# Shaping a minibinder for a VapC toxin

The target is a type II toxin-antitoxin system VapC family toxin from Chromatiales.

Target sequence: MHYLLDTSIIIAAIRGDTQQIRDKLDTTSLSEIVLSPVVMGELELSVENRQCPEINRARLDYLVEGLRLKPINAETSLQYGAIRAELERLGAPIDSNDCWIAAQALELEAILVTADVDAFSRVPGLVVENWLVETW

Starting binder: DQEVARLAAEVLEDWMLGDIPQEDNREFMRVLDAYERNPTPETRQRYLDVAERVKRRAAENRRARAAA

The two are predicted to dock like this:
Amino acid sequence: MHYLLDTSIIIAAIRGDTQQIRDKLDTTSLSEIVLSPVVMGELELSVENRQCPEINRARLDYLVEGLRLKPINAETSLQYGAIRAELERLGAPIDSNDCWIAAQALELEAILVTADVDAFSRVPGLVVENWLVETW
Amino acid sequence: DQEVARLAAEVLEDWMLGDIPQEDNREFMRVLDAYERNPTPETRQRYLDVAERVKRRAAENRRARAAA
């Protein structure tokens, strides 16, 4: 099983924000976690944000070294078009970056891990988990 | 700053391995954030002091686990 972590989840992992994140990482092989180029671009932006840096460079580099970076390809693009068209027909548009992330999760048959379950729950066929929720 | 960077990664690794309690990681992140926002000898020394304490406790936790 593969997990695609979105940007906010990776930031939480790097910072060690909750015990839930640590517990999920302990029960999941890092080789089963995939990194999207879209997510990596957002993480790089966060490191470069001099006014309010959210991410320590050394912690980012440490974590991503263990993750599998999966490129966007023609199959990802097919999923992107299908997702965007469907959500536009439903009147529930999705942010462009989020659409690429969802498309990649579908292409890879990965579970998308995100704190924004509502944003992704309308994508047909996408399995979504939130690793920031405490076990209570 | 190579020492600051190395310690940041090492504490993350220790936290991911379960060697660092959540409250210690939060204290570490506070001093790391403070140093990155305002890099002075004072904020650097405060960061190093906290990092040393956190890593010492992580080593003690590892030894206690190995002895069990």

All structures and outcomes here are computed predictions, plausible but untested by experiment.

## The face toward target Y62 and R15

The first mutant changes the binder's E to R at position 13 and R to N at position 26. E13, in helix 1, rests against target Y62, while R26, in helix 2, grazes target D17. Owing to these mutations, the complex is predicted to strengthen, and this becomes the running best. R13 still lies against target Y62, and N26 brushes target G16. Arginine may suit the aromatic ring better, but neither mutation is tested alone.

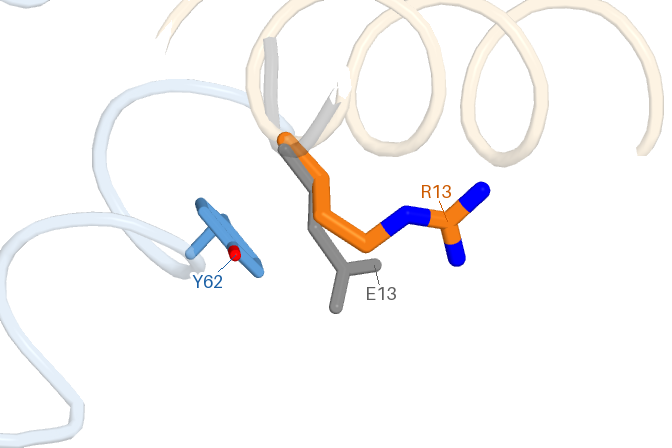
E to R at position 13 beside target Y62, with the old side chain gray, the new one orange and target residues blue. The close-ups each come from a single predicted structure, whose polar contacts are dashed; the text follows the consensus of the predictions, so the two can differ.

Next come N to Y at position 25, M to Q at position 29 and V to L at position 54. N25 hydrogen-bonds to the backbone of target R15 and G16, M29 leans on target R15 and R59, and V54, in helix 3, has no lasting contact. Introduce these and you get an improvement in predicted binding, so all three carry forward.

Y25 now bonds to the backbone of target I14 and covers target R15 and G16. Q29 stays against target R15, both new residues hydrogen-bond to target R59, and L54 makes no steady contact. Offering polar partners to that arginine plausibly helps. Contacts also shift elsewhere, with some lost and new ones joining the binder's N-terminal end to target E54 and I55.

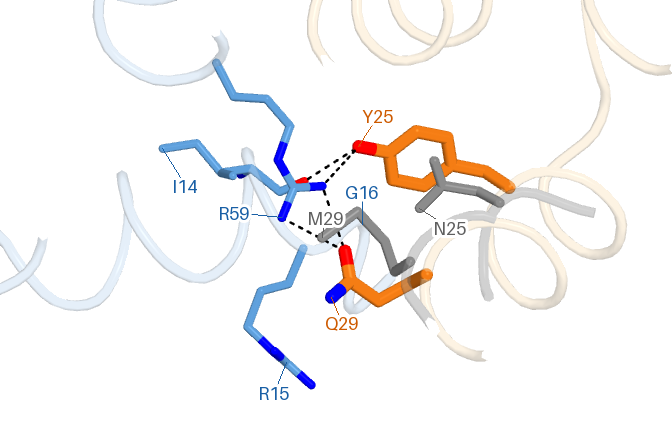
N to Y at position 25 and M to Q at position 29, with target I14, R15, G16 and R59.

## Around the target's G16 loop and R22

Along helix 2, this mutant makes Q to M at position 22, Q to I at position 29 and Y to N at position 35. Q22 bonds to the backbone of target G16 and Q19, Q29 engages target R15 and R59, and Y35 touches target I55. If these are made, the binder is expected to bind far worse. No reliable bound arrangement emerges, possibly because neither methionine nor isoleucine can replace glutamine's hydrogen bonds.

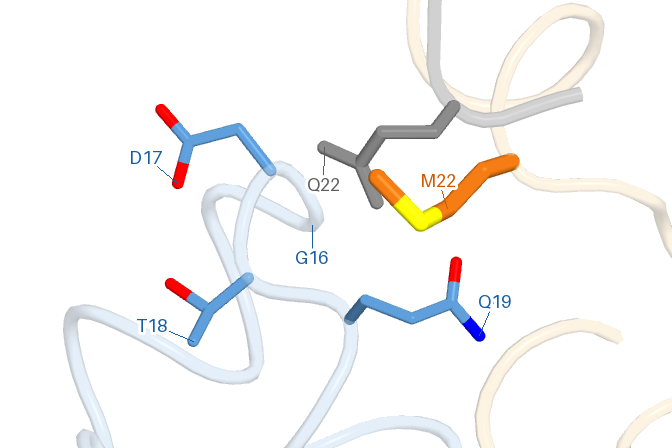
Q to M at position 22, with target G16, D17, T18 and Q19.

Returning to the running best, take W to Y at position 15 and Y to F at position 47. W15 sits against target G16 and R22, with a backbone hydrogen bond to the latter; Y47 has no stable contact. With this pair, the modelled complex stays about as strong, and neither is kept. Y15 covers the same residues without that bond, and binder L12 gains contact with target I14. Either ring appears to serve.

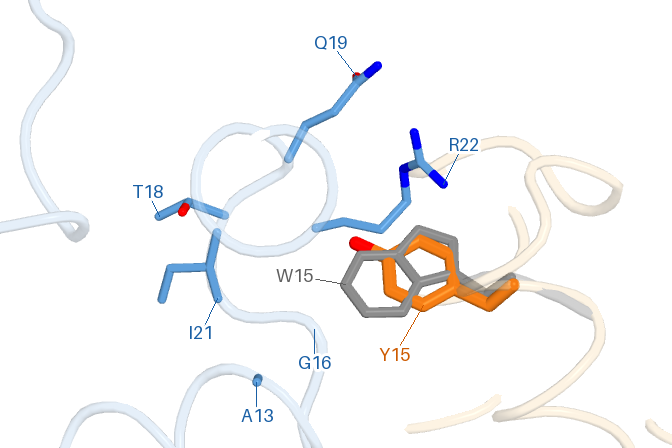
W to Y at position 15, with target G16, Q19 and R22.

W to Y at position 15 is now combined with M to Y at position 16 and E to D at position 23. W15 and M16 both make backbone bonds to target R22, M16 also touches target L25, and E23 has no steady partner. Introduce these and you get no real shift in predicted binding, so the running best stands. Y15 keeps tryptophan's contacts, while Y16 bonds to the backbone of target A13 and meets target R22, L25 and L63. The contacts do not explain why this wider reach brings no gain.

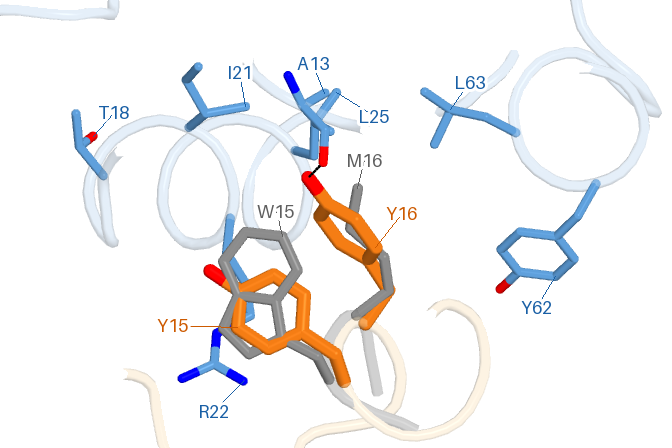
M to Y at position 16 and W to Y at position 15, with target A13, R22, L25 and L63.

Another mutant pairs Q to H at position 22 with F to I at position 28. Q22 holds the backbone of target G16 and Q19, whereas F28 only skims target R59. If both are made, the binder is predicted to bind far worse, and it cannot be placed with confidence. Histidine may lack the geometry for glutamine's bonds, though losing the F28 ring could also disturb the binder's own packing.

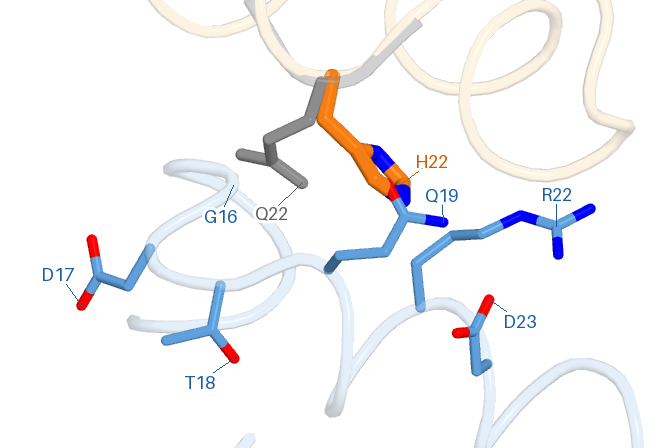
Q to H at position 22, overlaid on the earlier pose near target G16, T18 and Q19.

## Helix 2 along target R15 and R59

Consider Q to M at position 29 with Y to V at position 35. Q29 bonds to target R59, and Y35 lies on target I55. Owing to these mutations, the computed complex weakens sharply, leaving no trustworthy contacts to read. The starting binder docks with methionine at 29, so suspicion falls on valine, which is short and a poor helix former.

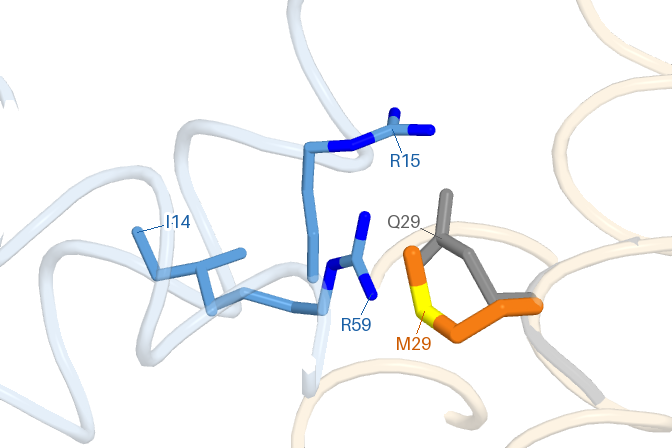
Q to M at position 29, overlaid on the earlier pose near target I14, R15 and R59.

The next pair is Q to E at position 29 and E to F at position 36. Q29 meets target R15 and R59, while E36 forms a salt bridge with target R50 and touches target C52. Introduce both and you get a steep decline in predicted binding, with no dependable docking. Glutamate looks reasonable beside arginines, so the lost salt bridge is a tempting explanation, but the effects are not separated.

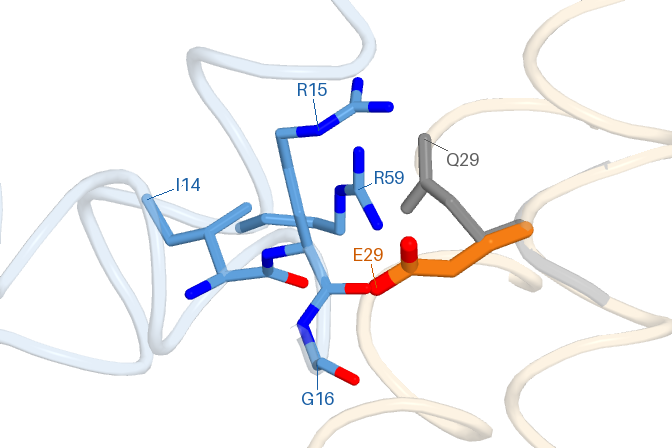
Q to E at position 29, overlaid on the earlier pose near target R15 and R59.

## Helix 1, between target E54 and R22

This mutant carries D to H at position 1, W to E at position 15 and L to W at position 17. D1 makes a backbone bond to target E54, W15 covers target G16 and R22, and L17 grazes target R22. If these are made, the binder is expected to bind much worse. Its placement becomes uncertain, perhaps because glutamate, despite complementing arginine's charge, cannot replace a broad ring.

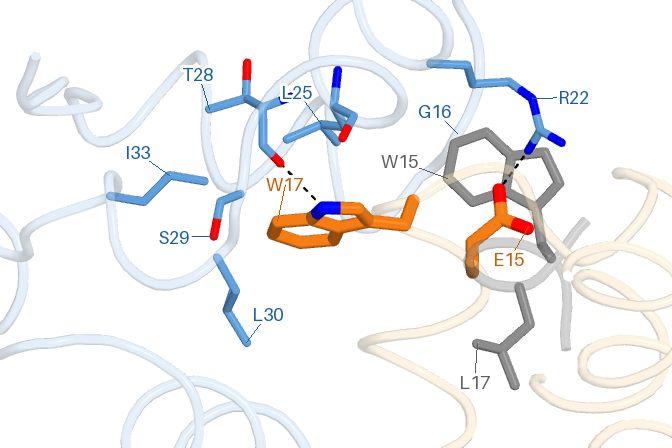
W to E at position 15 and L to W at position 17, with target G16, R22 and L25.

Now take A to H at position 5, R to L at position 13 and Q to Y at position 29. A5 touches target E54, R13 target Y62, and Q29 target R15 and R59. Through these mutations, the predicted complex weakens greatly and has no well-defined geometry. Rings at 5 or 29 might crowd the target, though losing R13 could matter too.

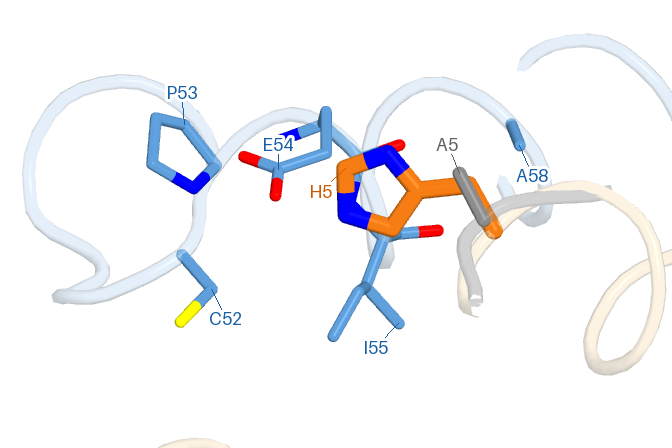
A to H at position 5, overlaid on the earlier pose near target E54, I55 and A58.

A to E at position 8 and L to E at position 17 add acids near arginines: A8 abuts target R59, and L17 just reaches target R22. Introduce them and you get a large drop in computed binding. No convincing complex forms, and one reading is that position 8 has too little room for glutamate, whatever its charge.

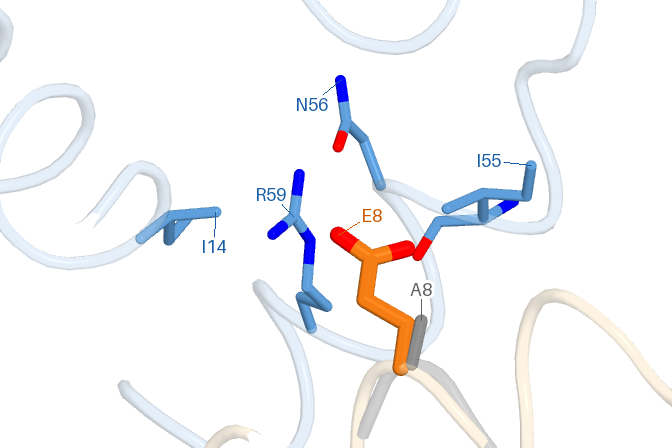
A to E at position 8, overlaid on the earlier pose near target I55, N56 and R59.

The following mutant joins V to E at position 4 with W to Y at position 15. V4 touches target I55, and W15 target G16 and R22. If both are made, the binder is predicted to bind better, and this becomes the running best. E4 and Y15 preserve the old contacts. Elsewhere, binder L12 reaches target I14, binder Y47 meets target I55, and binder E36 bonds to the backbone of target C52. Earlier mutants containing Y15 make little difference, which points toward E4 or the combination without proving either.

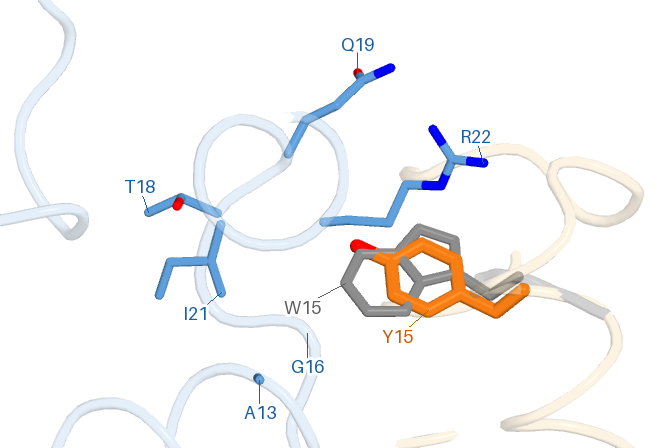
W to Y at position 15, with target A13, G16, Q19 and R22.

## The target backbone from I14 to Q19

Y to N at position 25, N to R at position 26 and Q to M at position 29 restore starting residues. Y25 and Q29 both bond to target R59, and N26 brushes target G16. Owing to these reversions, the modelled complex weakens, and they are dropped. N25 bonds to the backbone of target R15, M29 rests on that residue, and R26 grazes target D17. Losing the side-chain bonds to target R59 probably contributes, although binder A8 regains a backbone bond there.

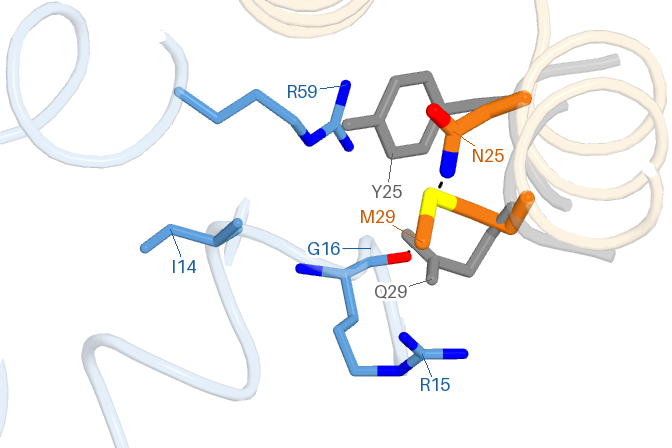
Y to N at position 25 and Q to M at position 29, with target I14, R15, G16 and R59.

Next are D to L at position 1 and Q to F at position 22. D1 has its backbone bond to target E54, and Q22 bonds to the backbone of target G16 and Q19. Introduce these and predicted binding falls steeply, with no credible placement. Phenylalanine's side chain cannot make those hydrogen bonds, a likely cause given the other mutants that replace Q22.

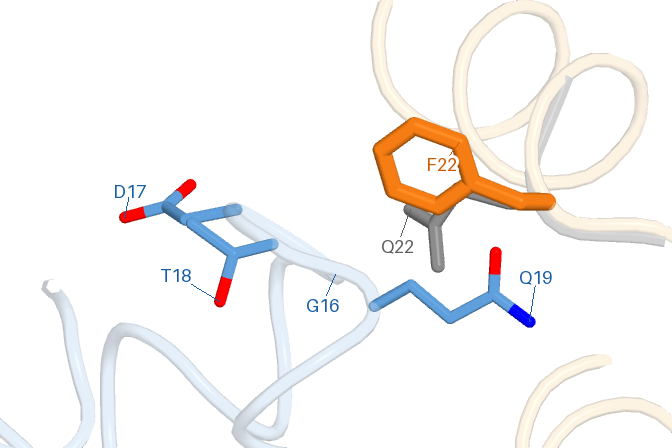
Q to F at position 22, overlaid on the earlier pose near target G16, D17, T18 and Q19.

## The target helix at E54, I55 and A58

A to V at position 5 and A to Q at position 9 replace alanines facing target E54 and A58, respectively. If these are made, the binder is expected to bind far worse. Its position is unresolved, which would fit larger side chains holding closely packed helices apart.

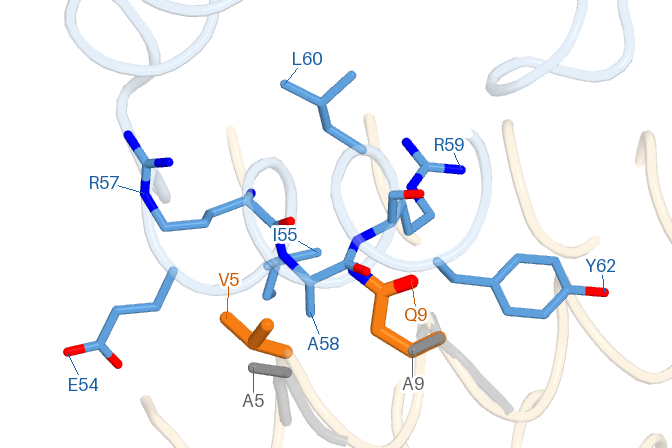
A to Q at position 9 and A to V at position 5, overlaid on the earlier pose near target E54, A58 and Y62.

Another mutant makes Q to H at position 2, E to W at position 4 and L to N at position 32. Q2 skims target E54, while E4 and L32 both touch target I55. Owing to these mutations, the complex is predicted to weaken severely, and no reliable interface remains. Tryptophan may be too bulky here, or asparagine too polar a partner for isoleucine.

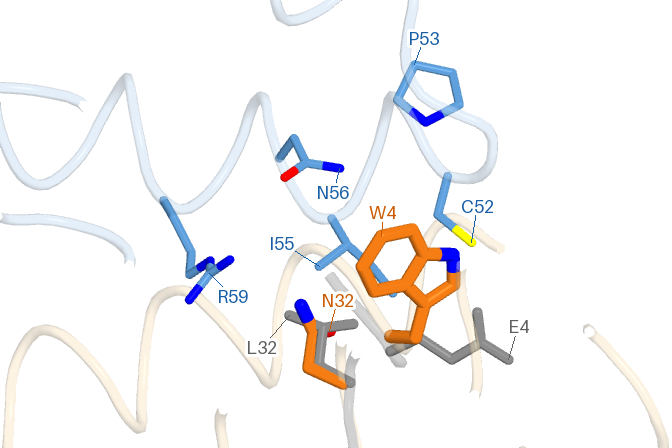
L to N at position 32 and E to W at position 4, overlaid on the earlier pose near target I55, N56 and R59.

## The whole interface

The best design overall is the mutant that adds E4 and Y15 to the previously kept R13, Y25, N26, Q29 and L54. It is predicted to bind far better than the start, with a confidently modelled interface.

Final binder: DQEEARLAAEVLRDYMLGDIPQEDYNEFQRVLDAYERNPTPETRQRYLDVAERLKRRAAENRRARAAA

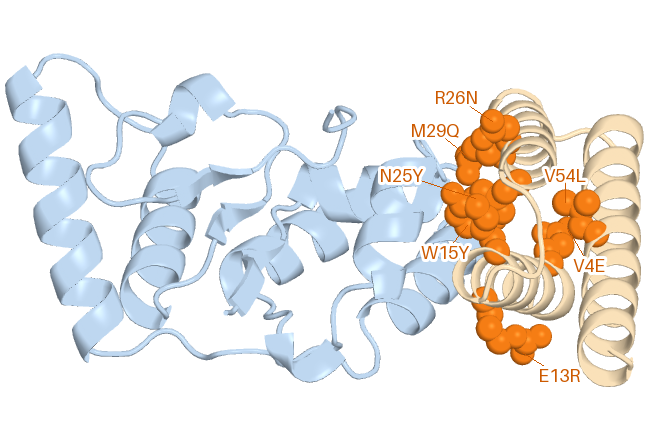
The final complex, with the target pale blue, the binder pale orange and side chains that differ from the start as orange spheres.

On binder helix 1, the predictions favor alanines at 5, 8 and 9 against target E54, R59 and A58. They also favor L12, R13 and M16 around target Y62, and an aromatic ring at 15 over target G16 and R22.

On helix 2, they favor well-placed polar groups: Q22 and Y25 for the target's backbone, Y25 and Q29 for target R59, and the acids D33 and E36 for target R15 and R50. Binder E4, L32, Y35 and Y47 gather around target I55.

These preferences are inferred from combined mutations. With that caution, the predictions favor avoiding bulk at the close-set alanines, loss of the rings at 15 and 35, and replacement of the polar partners at 22, 25, 29 and 36.